The starting design is a 114-residue nanobody modelled against a DUF4376 domain-containing protein from Sphingobium baderi.

Target sequence: MDDLSLWRLVDGELVVCEAEPDPAKDWMNVKIDLDATLAGGFPSQYGPVDLRPGAKQVMMMAVALGQGIDLILLDNSIVTLTASELSDLMNAAFAWEQAQIMATQALRPQ

Starting nanobody: QVQLVESGGGLVQAGGSLRLSCAASGSTLSNYFTGWYRQAPGKQRELVAAILGFGTTYYADSVKGRFTLSRDNAKNTVYLQMNSLKPEDTAVYYCNVPASDNYWGQGTQVTVSS

Predicted complex (target, then binder):
Amino acid sequence: MDDLSLWRLVDGELVVCEAEPDPAKDWMNVKIDLDATLAGGFPSQYGPVDLRPGAKQVMMMAVALGQGIDLILLDNSIVTLTASELSDLMNAAFAWEQAQIMATQALRPQ
Amino acid sequence: QVQLVESGGGLVQAGGSLRLSCAASGSTLSNYFTGWYRQAPGKQRELVAAILGFGTTYYADSVKGRFTLSRDNAKNTVYLQMNSLKPEDTAVYYCNVPASDNYWGQGTQVTVSS
């Protein structure tokens, strides 16, 4: 963050001066953290579940068809889930994702 | 399932300091938004500070410069260091990890006397 490390001479000494708070830049950093958090996947009992749109579509299709799946997690492990276990996982993942987004949205400057 | 235990509250004189802890079990906090909230009698619960999944921190204007959040991933614990405390900081403080059932701690009372 270029704005967080500023140097100037004060009374003959170099000091680090912190940049003034910038609500728009602070909000950008919060959104970057949220994006990284979601990209890390839902931290399920099985491991990190990929929630990117393509992965979501595969899981939603399997649930809709009533079929189990061998699910590849973001740590490259594989878990075999019945349709019921997958449905429970998807419900938990959706709730987690919405909770992260909504908690973060509350930090948006007015 | 995540369980949260708040601690560190107590009675302190104005200008004093307290450090609150929010210890989690059942899941790691490094993947979660963790917020500290407070509620004074007769008032709505308000967000005080938050630490996001990758360590970004947020502070309400009323506490900026006085309160500091940190997270110790090895202990799975979030700390709220509260300095220069004022009587208006008196409240029950709660930690929260947003999830499917909106995980809340039991709360810890902070009382700041004049």
């Amino acid at each position: 963050m270029d704005d967080l490390s500023l140097w100037r001479l004060v009374d003959g000494e170099l000091v680090v001066c912190e940049a003034e708070p910038d609500p728009a830049k602070d909000w950008m950093n919060v959104k970057i953290d949220l994006d990284a958090t979601l990209a890390g996947g839902f931290p399920s009992q099985y491991g990190p579940v990929d929630l990117r749109p393509g992965a979501k579509q595969v899981m939603m299709m399997a649930v809709a068809l009533g079929q189990g799946i061998d699910l590849i997690l973001l740590d490259n492990s594989i878990v075999t889930l019945t349709a019921s276990e997958l449905s429970d996982l998807m419900n938990a993942a959706f709730a987690w994702e919405q909770a992260q987004i909504m908690a973060t949205q509350a930090l948006r400057p007015q | 399932q995540v369980q949260l235990v708040e601690s560190g509250g107590g009675l302190v004189q104005a200008g004093g300091s307290l450090r609150l802890s929010c210890a989690a079990s059942g899941s790691t906090l490094s993947n979660y938004f963790t917020g500290w909230y407070r509620q004074a009698p007769g008032k709505q619960r308000e967000l005080v500070a938050a630490i996001l999944g990758f360590g970004t921190t947020y502070y309400a204007d009323s506490v900026k410069g006085r309160f500091t959040l940190s997270r110790d991933n090895a202990k799975n614990t979030v700390y709220l260091q509260m300095n220069s405390l004022k009587p208006e900081d008196t409240a029950v403080y709660y930690c929260n990890v947003p999830a499917s059932d909106n995980y809340w701690g039991q709360g810890t009372q902070v009382t700041v006397s004049s």

Numbering runs sequentially along each chain and follows no antibody scheme. The nanobody sits across two helical stretches of the target. CDR2 covers the first, with binder residues 53 to 56 making backbone hydrogen bonds to target Asp33, and Leu52, Phe54 and Thr56 packing around it. On the second, binder Phe33 in CDR1 lies against Ala103, Thr104 and Leu107, flanked by the binder's Tyr58 and, from CDR3, Pro98. Binder Asn31 and Tyr32 reach Pro43 in a target loop.

Nothing here is measured in a lab: every structure and outcome is a computer prediction. Each mutant is built on and compared with the parent, the best design so far, and edits always refer to the binder.

## Mutant 1: Tyr58Val

Tyr58Val is predicted to weaken binding. Both side chains touch target Leu107, so the contacts alone don't explain the loss, though a short valine probably covers that leucine less fully than a ring does.

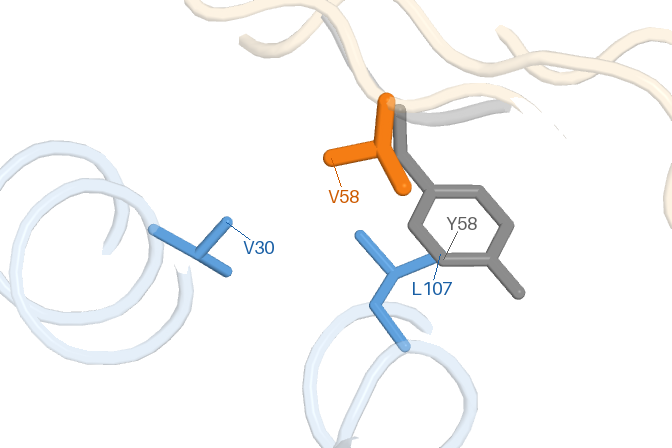
Tyr58Val beside target Val30 and Leu107, with the old side chain gray, the new one orange and target residues blue. Only one of the repeated predictions is pictured each time, with dashes for its possible hydrogen bonds; the text follows the consensus of the predictions, so the two can differ.

## Mutant 2: Thr56Lys

Thr56Lys is predicted to impair binding severely, leaving no reliable pose. The parent's threonine packs on target Val30 and Asp33 and hydrogen-bonds to the aspartate through both backbone and side chain. Lysine offers a complementary charge, but is probably too long to reproduce that close fit.

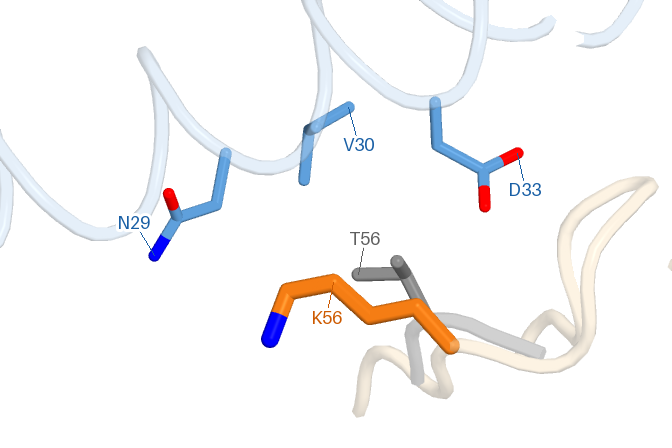
Thr56Lys with target Asn29, Val30 and Asp33.

## Mutant 3: Pro98Tyr

With Pro98Tyr, binding is predicted to weaken. Proline rests on target Ala99 and Ala103, whereas tyrosine keeps the backbone hydrogen bond to Gln100 but packs on Pro43 instead. Binder Phe33 also loses target Thr104, suggesting that the larger ring unsettles the fit along this helix.

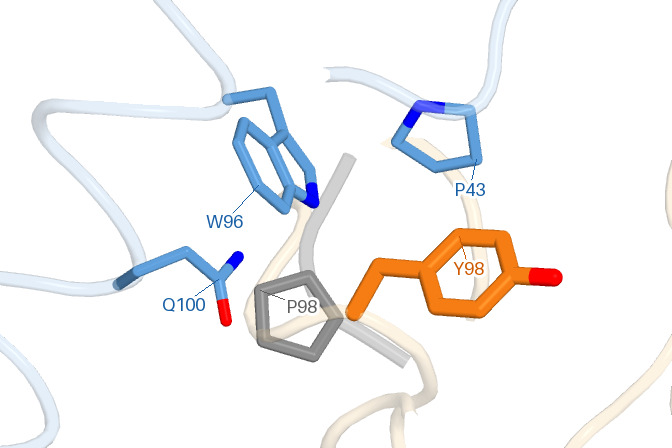
Pro98Tyr near target Pro43, Trp96 and Gln100, with the old binder laid onto the new pose.

## Mutant 4: Phe33Arg

Phe33Arg is predicted to weaken binding sharply, and the complex can't be modelled with confidence. Phenylalanine lies on target Ala103, Thr104 and Leu107 while its backbone bonds to Gln100. That largely nonpolar patch would offer little compensation for burying a charge.

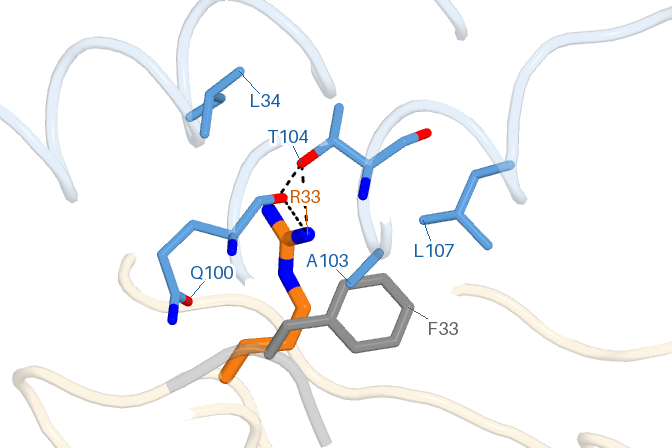
Phe33Arg among target Leu34, Gln100, Ala103, Thr104 and Leu107.

## Mutant 5: Thr56Lys and Ala99Leu

Together, Thr56Lys and Ala99Leu are predicted to impair binding greatly. There is no trustworthy pose to inspect. Binder Ala99 only grazes the target's own Ala99 in the parent, and since Lys56 alone is already so damaging, we learn only that leucine doesn't rescue it.

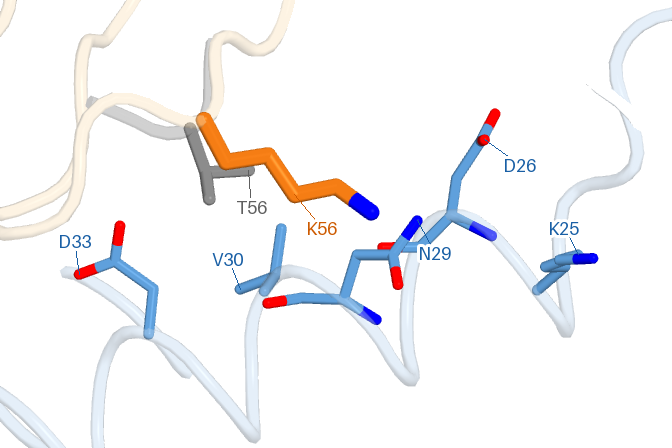
Thr56Lys near target Lys25, Asp26, Asn29, Val30 and Asp33, with the mutant laid onto the parent's pose.

## Mutant 6: Phe33Tyr

Phe33Tyr is predicted to leave binding about the same. Tyrosine keeps target Ala103 but gives up Thr104, Leu107 and the backbone bond to Gln100, while binder Leu52 picks up Leu107. An aromatic ring seems acceptable here, perhaps helped by that repacking. The parent keeps phenylalanine.

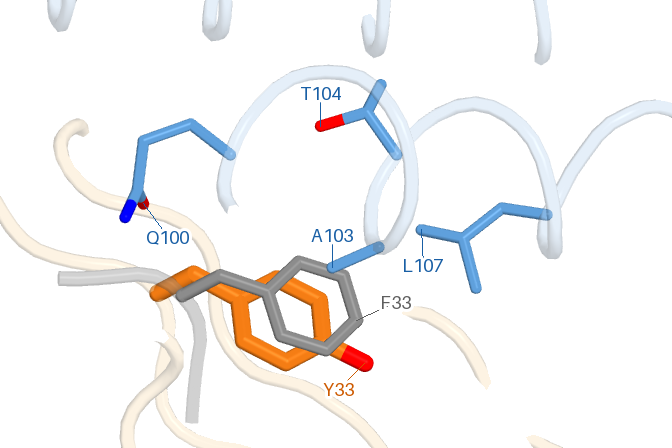
Phe33Tyr against target Gln100, Ala103, Thr104 and Leu107.

## Mutant 7: Thr56Ser and Tyr58Phe

The pairing of Thr56Ser with Tyr58Phe is predicted to weaken binding. Serine preserves the hydrogen bonds to target Asp33 but no longer touches Val30, and phenylalanine still meets Leu107. Threonine's missing methyl is a plausible cause, although the loss of tyrosine's hydroxyl can't be ruled out.

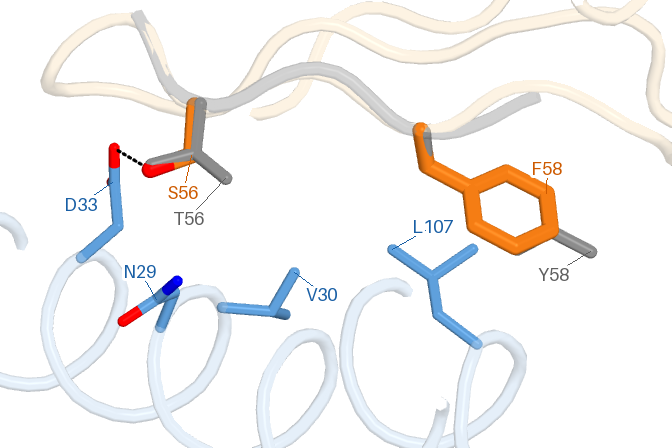
Thr56Ser and Tyr58Phe with target Asn29, Val30, Asp33 and Leu107.

## Mutant 8: Tyr32Phe and Gly55Ile

Tyr32Phe plus Gly55Ile is predicted to impair binding heavily, and the placement becomes uncertain. In the parent, Tyr32 packs on target Pro43 and Trp96, and Gly55 bonds to Asp33 through its backbone. Putting a branched side chain on that glycine is the more drastic change, but this mutant can't separate the two.

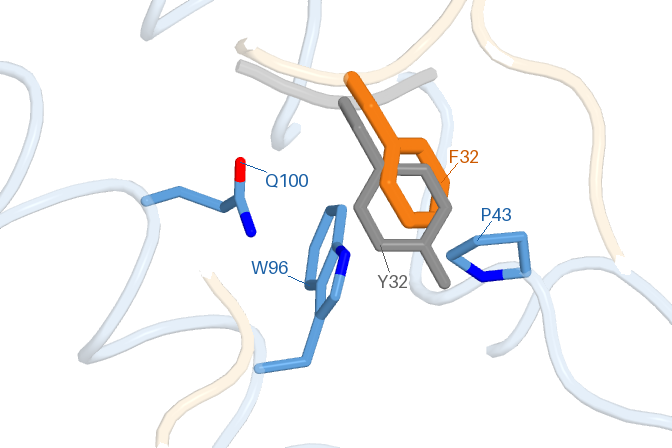
Tyr32Phe near target Pro43, Trp96 and Gln100.

## Mutant 9: Gly55Leu

On its own, Gly55Leu is predicted to weaken binding drastically. No credible pose remains. Glycine allows backbone angles that other residues resist, and CDR2 may need them to turn around target Asp33. The same would account for the preceding mutant.

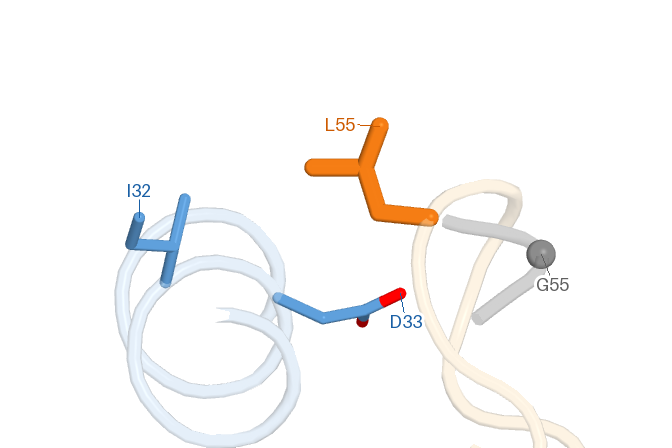
Gly55Leu beside target Ile32 and Asp33, with the mutant laid onto the parent's pose.

## Mutant 10: Phe33Ile and Pro98Asn

Combining Phe33Ile and Pro98Asn is predicted to impair binding badly, with no dependable model of the complex. Both original residues pack on target Ala103 and make backbone bonds to Gln100. Losing a flat aromatic face and a rigid proline at once probably undermines that shared patch, in unknown proportions.

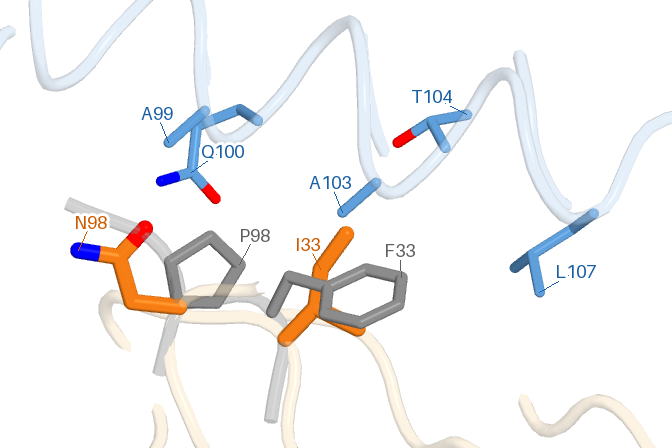
Phe33Ile and Pro98Asn along target Ala99, Gln100, Ala103, Thr104 and Leu107.

## Mutant 11: Gly53Tyr and Pro98Leu

Binding is predicted to weaken with Gly53Tyr and Pro98Leu. Tyr53 keeps its backbone bond to target Asp33 and adds Thr37, while Leu98 trades packing on Ala103 for Gln100. Other contacts appear, including a backbone bond from binder Ala99 to target Trp96. CDR1 pays, however: Tyr32 loses Trp96, and Phe33 loses Thr104 and its bond to Gln100, which may outweigh the gains.

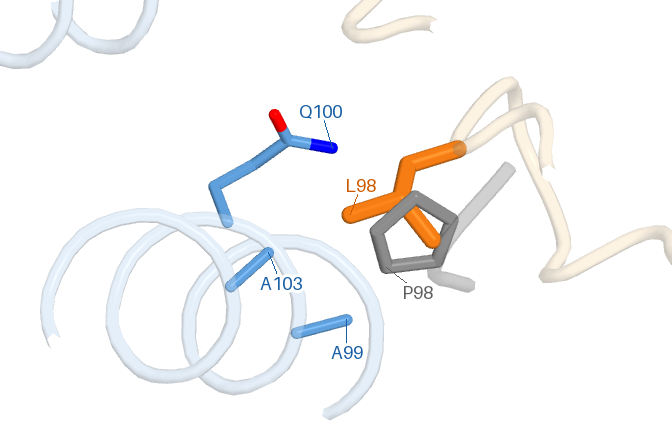
Pro98Leu with target Ala99, Gln100 and Ala103.

## Mutant 12: Asn31Phe and Phe54Met

Asn31Phe together with Phe54Met is predicted to improve binding. Phe31 still packs on target Pro43, a good partner for an aromatic ring, and gains a backbone bond to Trp96. Flexible Met54 keeps the backbone bond to Asp33 and the contacts with Ala36 and Thr37, and now packs on Asp33 too. Binder Pro98 loses its bond to Gln100. Either edit could be responsible for the gain, and both pass into the new parent.

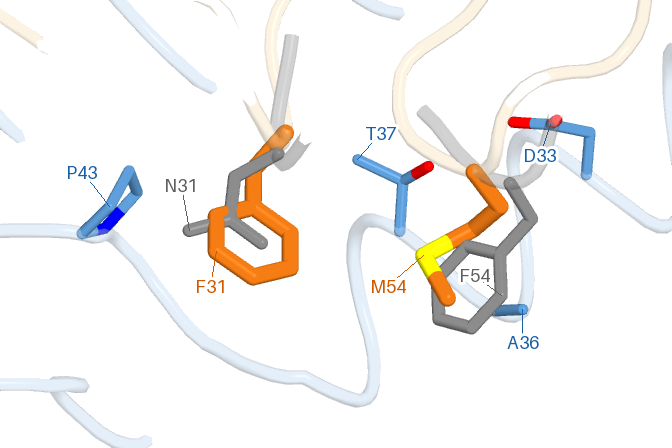
Phe54Met and Asn31Phe with target Asp33, Ala36, Thr37 and Pro43.

## Mutant 13: Tyr32His and Leu52Glu

Tyr32His with Leu52Glu is predicted to weaken binding severely; the nanobody no longer docks convincingly. The parent's Tyr32 rests on target Trp96, and its Leu52 on Val30 and Asp33. Glutamate would put a negative charge beside that aspartate, a likely problem, though the smaller histidine ring may also contribute.

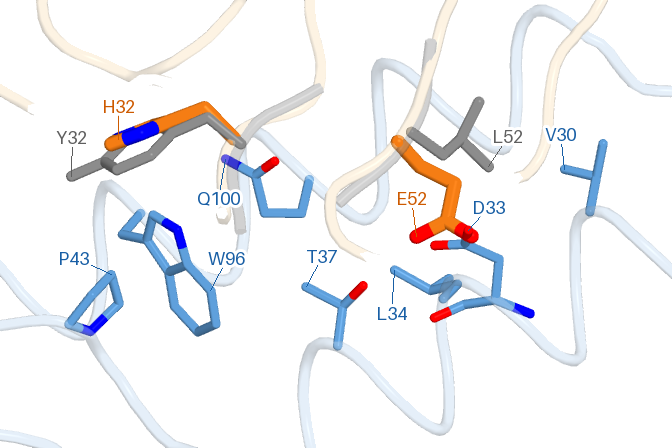
Leu52Glu and Tyr32His, laid onto the parent's pose, near target Val30, Asp33, Thr37, Pro43 and Trp96.

## Mutant 14: Leu52Arg and Pro98Leu

Leu52Arg and Pro98Leu are jointly predicted to impair binding greatly, and the pose is unresolved. Arginine might pair with target Asp33, but it replaces leucine's compact, nonpolar contact with Val30. The second edit also removes the proline that sits on target Ala103, so the blame may be shared.

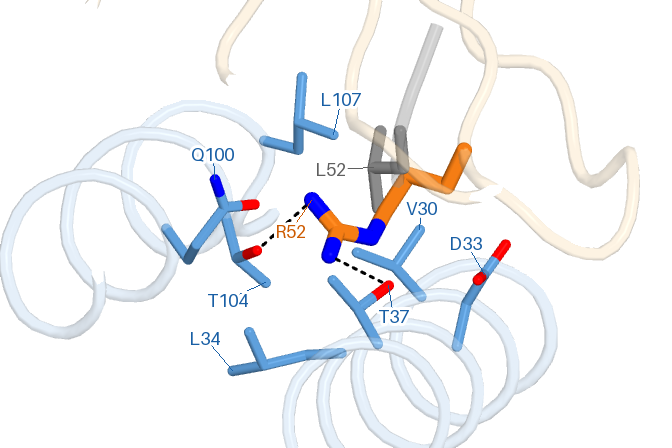
Leu52Arg among target Val30, Asp33, Leu34, Thr37, Gln100, Thr104 and Leu107.

## Mutant 15: Pro98Leu

Pro98Leu alone is predicted to weaken binding. Leucine leaves target Ala103 for Ala99 and Gln100 and restores the backbone bond to Gln100, but binder Phe33 loses Leu107. As with tyrosine here, a larger residue seems to disturb Phe33. The milder loss also suggests that Arg52 adds real damage in the preceding mutant.

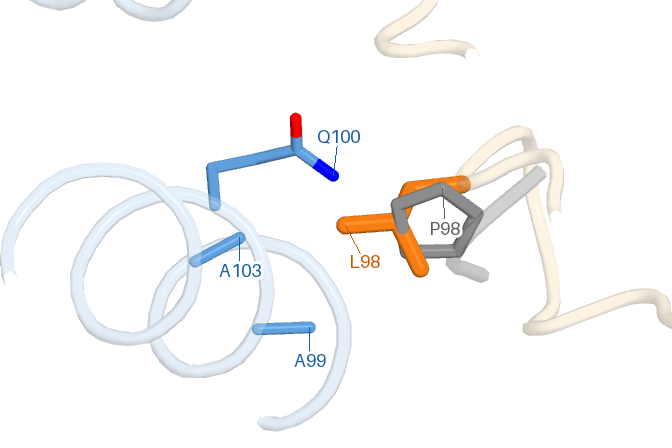
Pro98Leu by target Ala99, Gln100 and Ala103, with the old binder laid onto the new pose.

## Mutant 16: Pro98Trp and Ser100Phe

Pro98Trp plus Ser100Phe is predicted to impair binding sharply. Trp98 packs on target Ala99 as well as Ala103 and makes a backbone bond to Gln100, while Phe100 settles on target Ala95, which serine only brushes. These added contacts don't explain the loss; two bulky rings may strain CDR3.

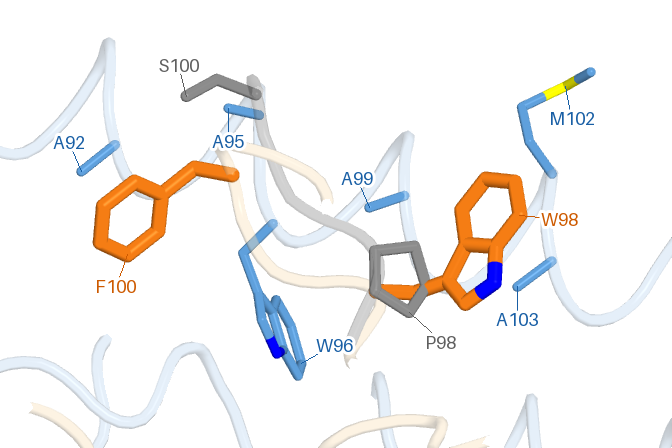
Pro98Trp and Ser100Phe along target Ala92, Ala95, Trp96, Ala99, Met102 and Ala103.

## Mutant 17: Gly55Phe and Tyr58Ile

With Gly55Phe and Tyr58Ile, binding is predicted to weaken dramatically, and no pose can be trusted. The edits disturb the glycine that bonds to target Asp33 and remove the ring on Leu107. Each resembles an earlier harmful single edit, with the glycine the likelier source of so large a loss.

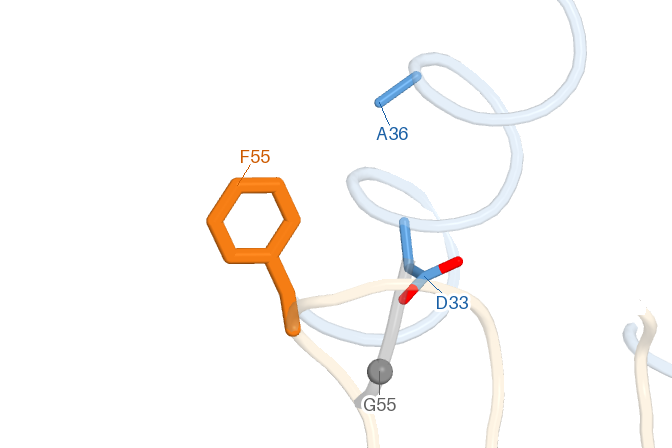
Gly55Phe near target Asp33 and Ala36, with the mutant laid onto the parent's pose.

## Mutant 18: Gly53Pro

Gly53Pro is predicted to strengthen binding. Proline has no amide hydrogen, and this position's backbone bond to target Asp33 disappears. In exchange, the ring takes over Thr37 from binder Met54, and binder Pro98 regains its bond to target Gln100. Proline may also stiffen CDR2 in a shape that fits the helix. This mutant becomes the parent.

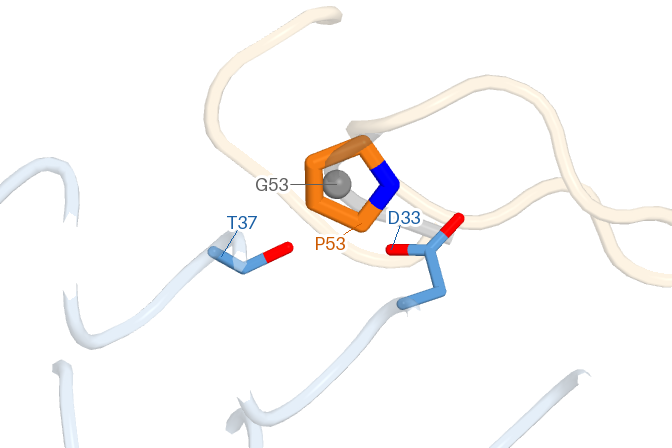
Gly53Pro with target Asp33 and Thr37.

## Mutant 19: Tyr32Phe and Met54Val

Tyr32Phe combined with Met54Val is predicted to impair binding. Phe32 still touches target Trp96, and Val54 keeps the backbone bond to Asp33 and the packing on Asp33 and Ala36. The unchanged contacts give no explanation, and either the lost hydroxyl or the shorter, branched side chain could matter.

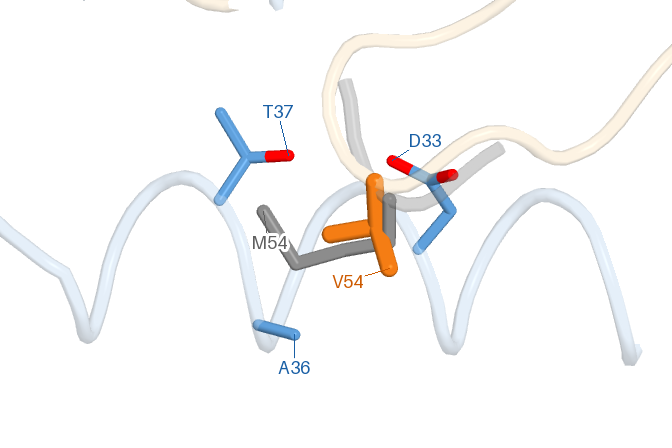
Met54Val against target Asp33, Ala36 and Thr37.

## The final design and what the target wants

The best design is mutant 18, carrying Asn31Phe, Gly53Pro and Phe54Met. It is predicted to bind far more strongly than the start, with a confidently modelled interface.

Final nanobody: QVQLVESGGGLVQAGGSLRLSCAASGSTLSFYFTGWYRQAPGKQRELVAAILPMGTTYYADSVKGRFTLSRDNAKNTVYLQMNSLKPEDTAVYYCNVPASDNYWGQGTQVTVSS

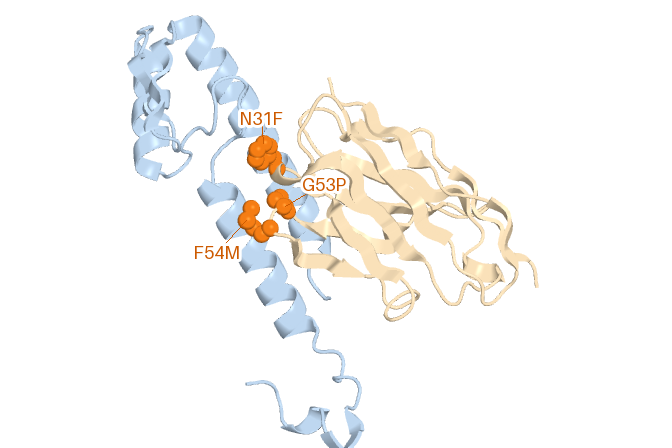
The final complex, with the target pale blue, the binder pale orange and side chains that differ from the start as orange spheres.

The predictions favor a compact CDR2 that wraps target Asp33 in hydrogen bonds from binder positions 54 to 56. That means glycine at 55, and threonine at 56, where it also packs on target Asn29 and Val30. Proline suits 53, against target Thr37, and nonpolar leucine suits 52, against Val30.

Along the other helix, they favor an aromatic ring at binder 33 over target Ala103, proline at 98 beside it, and tyrosine at 58 on Leu107. Tyrosine at 32 remains the preferred partner for target Trp96. Phenylalanine at 31, on target Pro43, and methionine at 54, on Asp33 and Ala36, are supported only as a pair.

The things to avoid are bulk at binder 55 or 98 and charged residues at 33, 56 and probably 52, even positive ones near the target's aspartate. In these models, extra contacts are no guarantee of a gain, and this surface seems to reward close, mostly nonpolar packing around well-placed backbone hydrogen bonds.